# Nanobody recognition of a bacterial rhodanese domain-containing protein

Target, a bacterial rhodanese domain-containing protein: MKQLSPEELKQWMDSGKEFQLLDVREQWEYDLCKIGNATLSPLGTLQVKPPELDKEKPVIVYCHHGRRSAMGCTILSTLGFKNLYNLTGGIDAYSDQIDSTIEKY

Starting nanobody (both chains numbered sequentially): EVQLVESGGGLVQPGGSLRLSCAASGRISSDRYSGWFRQAPGQEREFVALIDFELGFTDYSDSAKGRFTISRDNAKNTVYLQMNSLKPEDTGVYFCAALIRLRPLSAYWGQGTQVTVSS

In silico complex, binder last:
């Protein structure tokens, strides 16, 4: 997997680069806030309920602080995902650096 | 093949403590991550704790933070979850998971150990 900063994610969004956002937090966290149109797939269910995403296209995986999502990227690689990025610092860093409208918790 | 075996579950009163163990059997070259997850009846498996063996960090769910500690004994290939100040809400089956570099990189899950917290 590769690391992606919140600033780099913003640049991907602004440039219209094709990518897929995956949130590996719990449902209650997703209900509170999320980045863009992220697909939710909680870390504990990734292997049993793999996300229906394109395994060849970029997937940016995030959680609250970037730790669960690092493990999530590793699980996804065992499921055949080829182009994985971990959002450094998670949605917490993204809310601080890019989008202050995202509720912190 | 690698097999993960959890132990240390049981019945405990609220406020009590348990230490769960996750022992790996078979040929282990190295693991990258281990984690603990739990599942209550009628609910999906939820994250509890993780440990990254390469970068040395840990992380916890909000419900576990401050009460639970994940650790590893490298000599025994065993990962622990120390659970203190247990609550009825902690009741469930606890599963360990490990991501192990055995070509290809593979994920392994144990069969689970029951933890019941009731008075």
């Amino acid at each position: 997997m590769k690391q992606l900063s919140p600033e780099e994610l913003k640049q991907w969004m602004d440039s219209g680069k094709e990518f897929q956002l995956l949130d590996v937090r719990e449902q209650w966290e997703y209900d509170l806030c999320k980045i863009g149109n992220a697909t939710l797939s909680p870390l504990g269910t990734l292997q049993v309920k793999p996300p229906e995403l394109d395994k060849e296209k970029p997937v940016i995986v995030y959680c609250h602080h970037g730790r669960r999502s690092a493990m999530g990227c590793t699980i996804l690689s065992t499921l055949g995902f080829k182009n994985l990025y971990n959002l450094t610092g998670g949605i917490d860093a993204y809310s601080d650096q890019i989008d202050s409208t995202i509720e912190k918790y | 093949e690698v097999q993960l075996v959890e132990s240390g579950g049981g019945l405990v009163q609220p406020g009590g403590s348990l230490r769960l163990s996750c022992a790996a059997s078979g040929r282990i070259s190295s693991d990258r991550y281990s984690g603990w997850f739990r599942q209550a009846p009628g609910q999906e498996r939820e994250f509890v704790a993780l440990i990254d063996f390469e970068l040395g960090f840990t992380d916890y769910s909000d419900s576990a933070k401050g009460r639970f500690t994940i650790s590893r004994d490298n000599a025994k290939n065993t990962v622990y979850l120390q659970m203190n100040s247990l609550k009825p809400e902690d009741t469930g089956v606890y599963f360990c998971a490990a991501l192990i570099r055995l070509r290809p990189l593979s994920a392994y899950w144990g069969q689970g150990t029951q933890v019941t917290v009731s008075s």

All structures and outcomes described here were computed from predicted models of the interface, not measured.

## CDR1 and other loop positions

The first candidate placed histidine in place of the nanobody's Tyr33, which packed against target Ala70, Met71 and Thr74, and arginine in place of Ser34, which had no consistent contact. It was strongly disfavored by the calculation, and the starting design remained the parent sequence. The nanobody could not be placed reliably on the target, so new contacts could not be assigned, nor the two effects separated.

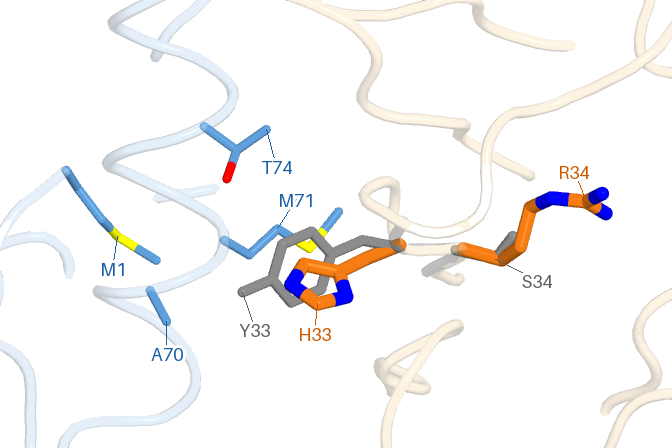
Histidine in place of Tyr33 and arginine in place of Ser34, overlaid on the parent pose near target Ala70, Met71 and Thr74, with old side chains gray, new ones orange and target residues blue. These views use one predicted model apiece and draw its polar contacts as dashes; some don't hold up in repeat predictions, and the text doesn't count them.

Leucine in place of Phe57 was combined with arginine in place of Leu105. The original residues lay against target Arg67 and Thr78, respectively. This pair was computed to be unfavorable, and its binding geometry was uncertain. Losing an aromatic face or introducing charge at a nonpolar contact could each have contributed.

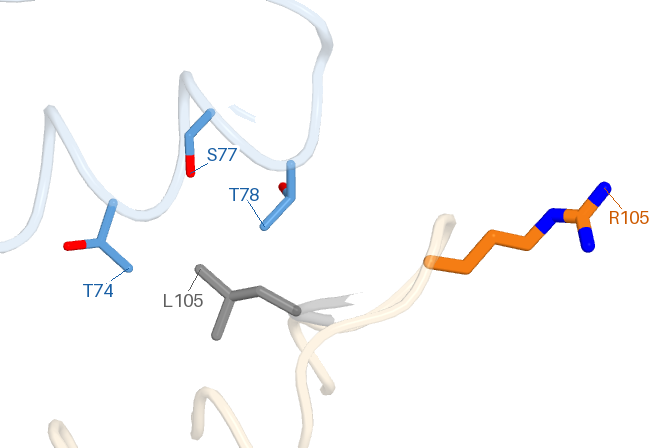
Arginine in place of Leu105, overlaid on the parent pose near target Thr74, Ser77 and Thr78.

Asparagine in place of Tyr33 removed the ring resting on target Ala70, Met71 and Thr74, while tyrosine in place of Ser106 enlarged a residue with no regular contact. The calculation strongly disfavored the combination. No dependable complex emerged to show which mutation mattered.

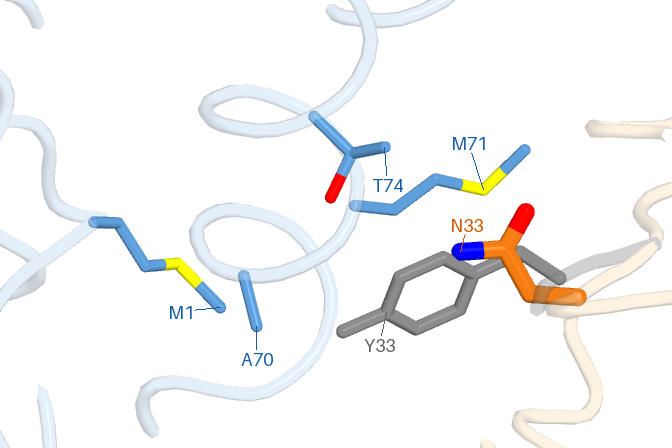
Asparagine in place of Tyr33, overlaid on the parent pose near target Ala70, Met71 and Thr74.

## CDR2 and the target's Arg67–Met71 helix

The nanobody's Leu50 packed against target Arg68 and Met71. Isoleucine in place of Leu50, with no other mutation, was computed to be highly unfavorable. The model no longer settled on a reliable orientation. Because these side chains are isomers, the result suggested a requirement for shape: isoleucine branches next to the backbone, whereas leucine branches one carbon farther out.

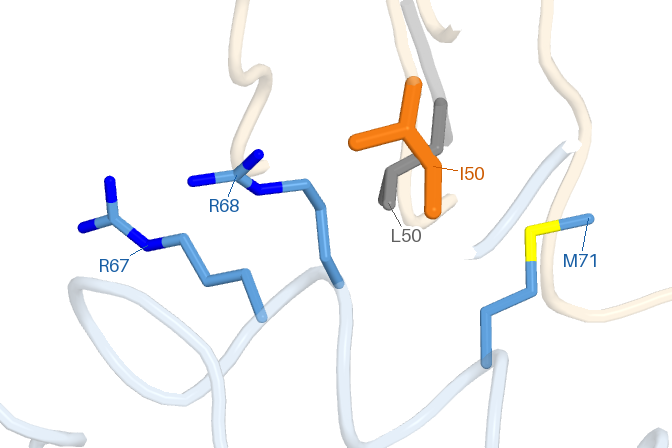
Isoleucine in place of Leu50, with target Arg67, Arg68 and Met71.

Another candidate carried tyrosine in place of Leu50 and isoleucine in place of Asp59, altering the contacts with target Arg68 and Met71 and with Arg67, respectively. It was heavily disfavored by the calculation. Its placement was doubtful, although crowding at position 50 and the loss of a negative charge beside arginine were both plausible causes.

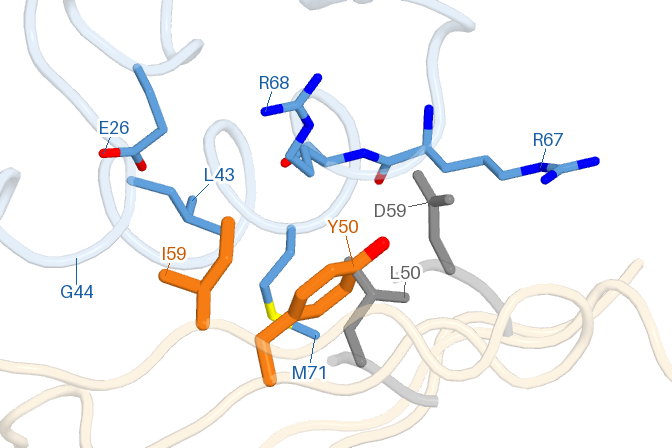
Tyrosine in place of Leu50 and isoleucine in place of Asp59, with target residues including Arg67, Arg68 and Met71.

Serine in place of Phe57 and valine in place of Leu105 shortened the side chains that met target Arg67 and Thr78. Together they were computed to be very unfavorable. No new contacts could be trusted, but either smaller residue may have fallen short of its partner.

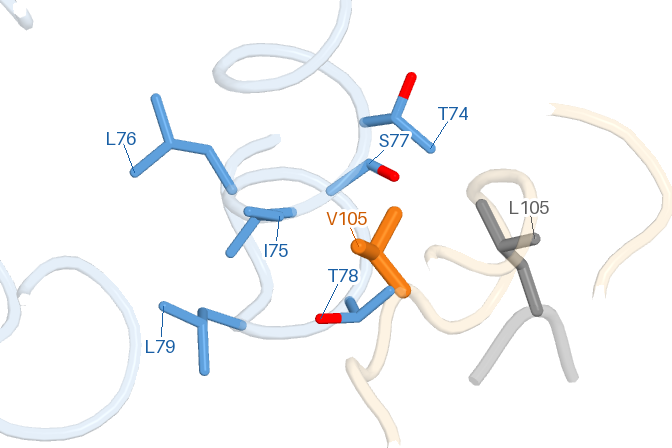
Valine in place of Leu105, overlaid on the parent pose near target Thr74, Ile75 and Thr78.

Alanine in place of Leu50 reduced the side chain touching target Arg68 and Met71 to a methyl group. The calculation disfavored this mutation, though less severely than isoleucine, and again left the complex poorly defined. The comparison suggested that unfilled space here cost less than ill-fitting bulk.

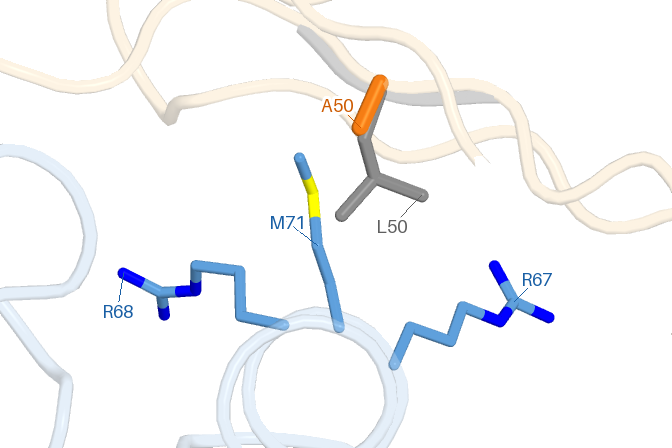
Alanine in place of Leu50, overlaid on the parent pose near target Arg67, Arg68 and Met71.

## CDR3 beside target Gln47

The nanobody's Ala107 only grazed target Gln47. Proline in place of Ala107 was computed to be strongly unfavorable and gave no credible binding mode. So small an original contact hardly explained the loss. Proline restricts the backbone and lacks an amide hydrogen, and so may have disturbed the loop.

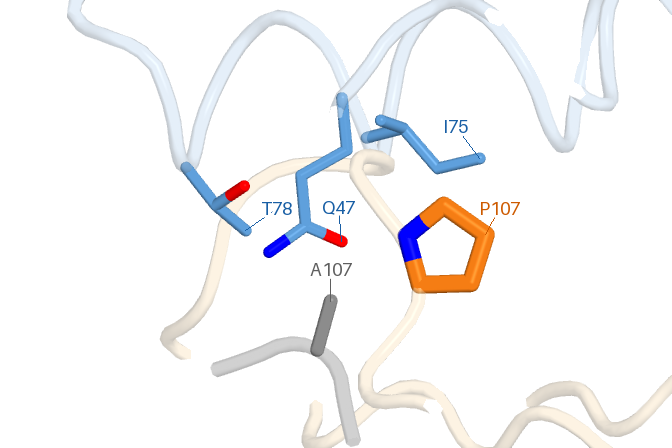
Proline in place of Ala107, overlaid on the parent pose near target Gln47, Ile75 and Thr78.

## CDR1 and CDR2 along the helix face

Phenylalanine in place of Tyr33 removed a hydroxyl from the residue covering target Ala70, Met71 and Thr74. It came with tyrosine in place of Leu50, the neighbor of target Arg68 and Met71. This candidate was strongly disfavored by the calculation, and its contacts were unresolved. Both candidates with tyrosine at position 50 had now fared badly, which cast suspicion on that bulky ring, although it was never tested alone.

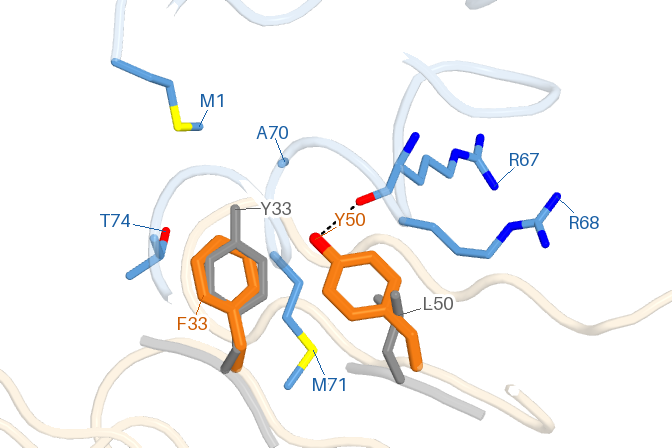
Phenylalanine in place of Tyr33 and tyrosine in place of Leu50, with target Arg68, Ala70, Met71 and Thr74.

Arginine in place of Ser34, a residue without a steady partner, was next paired with glutamine in place of Phe57, which leaned on target Arg67. The result was computed to be unfavorable. With the arrangement of the chains uncertain, the cause could have been the added charge and bulk, the missing ring, or both.

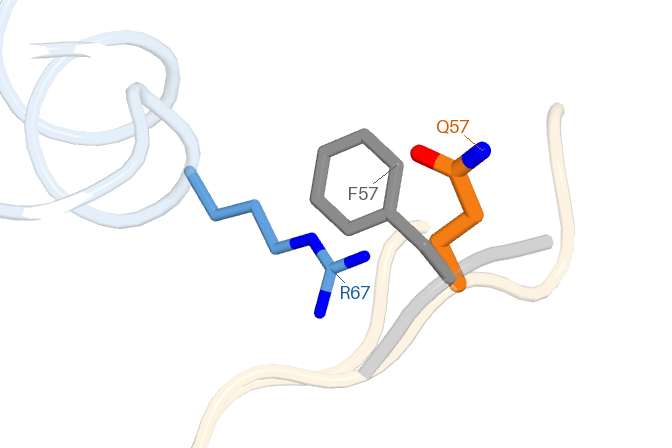
Glutamine in place of Phe57, overlaid on the parent pose beside target Arg67.

Isoleucine in place of Phe57 changed that same contact with target Arg67 on its own. It was disfavored by the calculation and yielded no well-defined complex. Hydrophobicity alone thus seemed insufficient. An aromatic face can lie along arginine and attract its positive charge, an ability that every replacement tried at position 57 lacked.

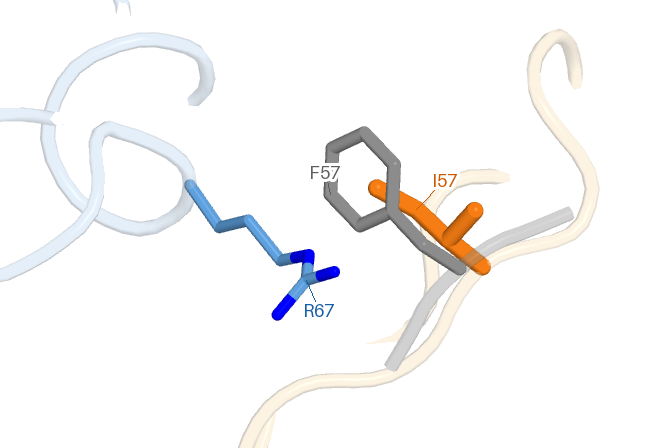
Isoleucine in place of Phe57, beside target Arg67.

Leucine in place of Tyr33 put an aliphatic group at the position facing target Ala70, Met71 and Thr74. Serine in place of Gly35, which made no lasting contact, accompanied it. The calculation disfavored the pair. No reliable structure was available to distinguish altered packing from a disturbance within the nanobody.

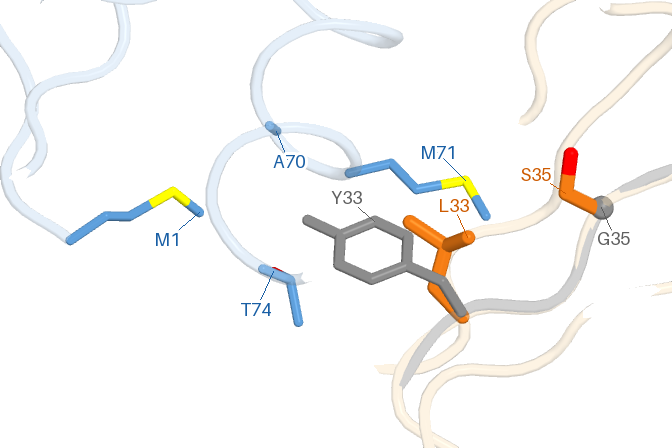
Leucine in place of Tyr33 and serine in place of Gly35, overlaid on the parent pose near target Ala70, Met71 and Thr74.

## CDR3 and CDR1 around target Gln47, Thr74 and Ile75

Asparagine in place of Ala107 introduced an amide where the nanobody had lightly brushed target Gln47. This mutation was computed to be highly unfavorable, leaving the starting design still the parent sequence. The docking geometry was unclear, but a short polar group may have been poorly suited to the partly nonpolar surroundings.

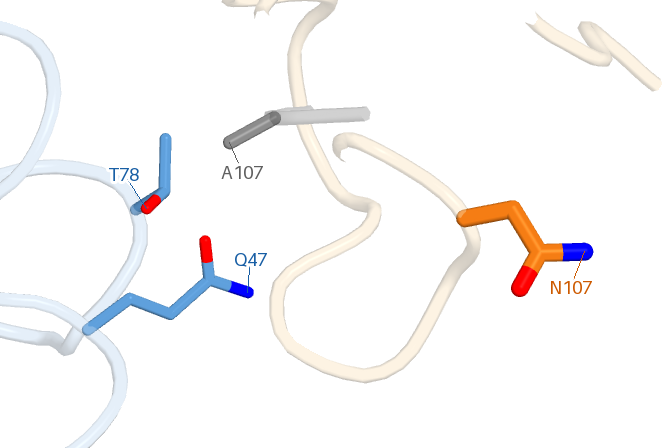
Asparagine in place of Ala107, overlaid on the parent pose near target Gln47 and Thr78.

Glutamine in place of Tyr33 was combined with isoleucine in place of Leu99. The tyrosine had touched target Ala70, Met71 and Thr74, and the leucine Met71, Thr74 and Ile75. This candidate was favored by the calculation and became the parent sequence. The nanobody's Gln33 packed against target Met71, and its Ile99 against Thr74. These narrower contacts did not explain the gain, and neither mutation could be credited separately.

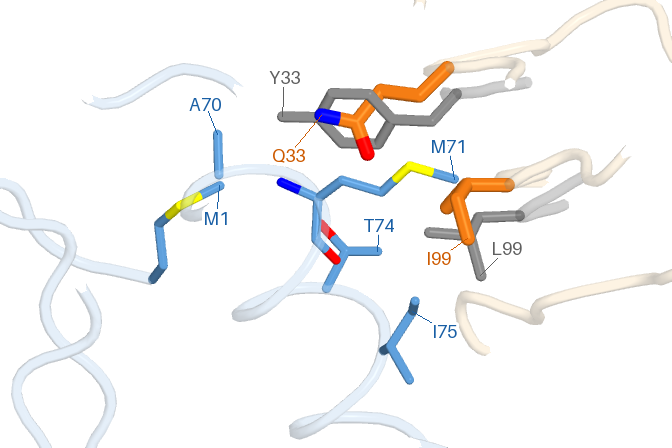
Glutamine in place of Tyr33 and isoleucine in place of Leu99, with target Ala70, Met71, Thr74 and Ile75.

In this new parent sequence, Ala107 made only glancing contact with target Gln47 and Thr78. Phenylalanine in place of Ala107 was computed to be favorable and was carried forward. Its ring packed against target Gln47 and Ile75, probably covering surface that alanine could not reach. Proline and asparagine, tried in the earlier background, offered no comparable broad, nonpolar face.

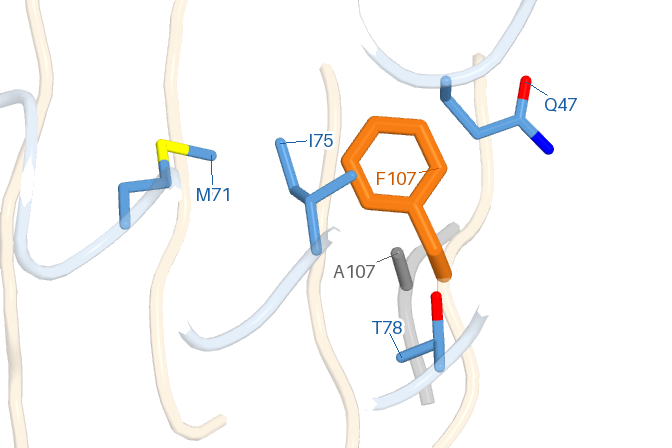
Phenylalanine in place of Ala107, with target Gln47, Met71, Ile75 and Thr78.

Threonine in place of Asp31, which had no persistent contact, came with tyrosine in place of Gln33. In the current parent sequence, that glutamine packed against target Met71 and donated or accepted a hydrogen bond with Thr74. The calculation favored the pair, and both mutations were kept. The restored Tyr33 again covered target Ala70, Met71 and Thr74, while Thr31 found no stable partner. Elsewhere, the nanobody's Ile99 gained contact with target Ile75, and its Glu46 no longer lay close to the like-charged target Glu26. Broader packing and reduced repulsion may both have helped, but the mutations were not tested separately.

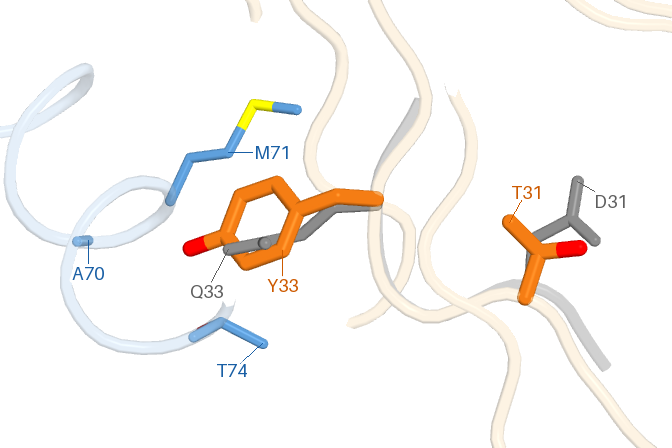
Tyrosine in place of Gln33 and threonine in place of Asp31, with target Ala70, Met71 and Thr74.

## The interface as a whole

That candidate was the best overall, strongly favored by the calculation over the starting design and modelled with a confident interface. Its net mutations were threonine in place of Asp31, isoleucine in place of Leu99 and phenylalanine in place of Ala107.

Final nanobody: EVQLVESGGGLVQPGGSLRLSCAASGRISSTRYSGWFRQAPGQEREFVALIDFELGFTDYSDSAKGRFTISRDNAKNTVYLQMNSLKPEDTGVYFCAAIIRLRPLSFYWGQGTQVTVSS

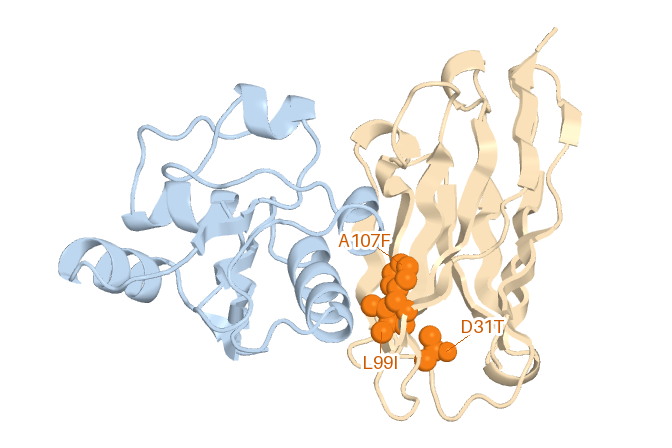
The whole final complex, with the target pale blue, the nanobody pale orange and side chains that differ from the start as orange spheres.

The predictions favored close, largely nonpolar coverage of the target's Arg67–Thr78 helix. Single mutations gave the clearest evidence, supporting leucine at nanobody position 50 against Arg68 and Met71, an aromatic ring at 57 against Arg67, and phenylalanine at 107 against Gln47 and Ile75. The nanobody's Tyr33, Ile99 and Leu105 completed this coverage, although they were varied only in pairs, and glutamine at 33 also appeared in a favored candidate.

Around this core, the model placed the nanobody's Phe37 and Phe47 against target Leu43, its Asp59 against Arg67 and its Asp62 against Trp28. Backbone hydrogen bonds joined nanobody Phe47 to target Glu26 and nanobody Thr58 to target Arg67. The nanobody's Trp109 hydrogen-bonded to target Gln47, and its Glu44 formed a salt bridge with target Lys49. Of these supporting residues, only Asp59 was ever mutated.

The predictions argued against shrinking or reshaping Leu50, removing the ring of Phe57, and putting proline or asparagine at position 107. They favored keeping the closely fitted core and extending aromatic contact toward target Gln47 and Ile75.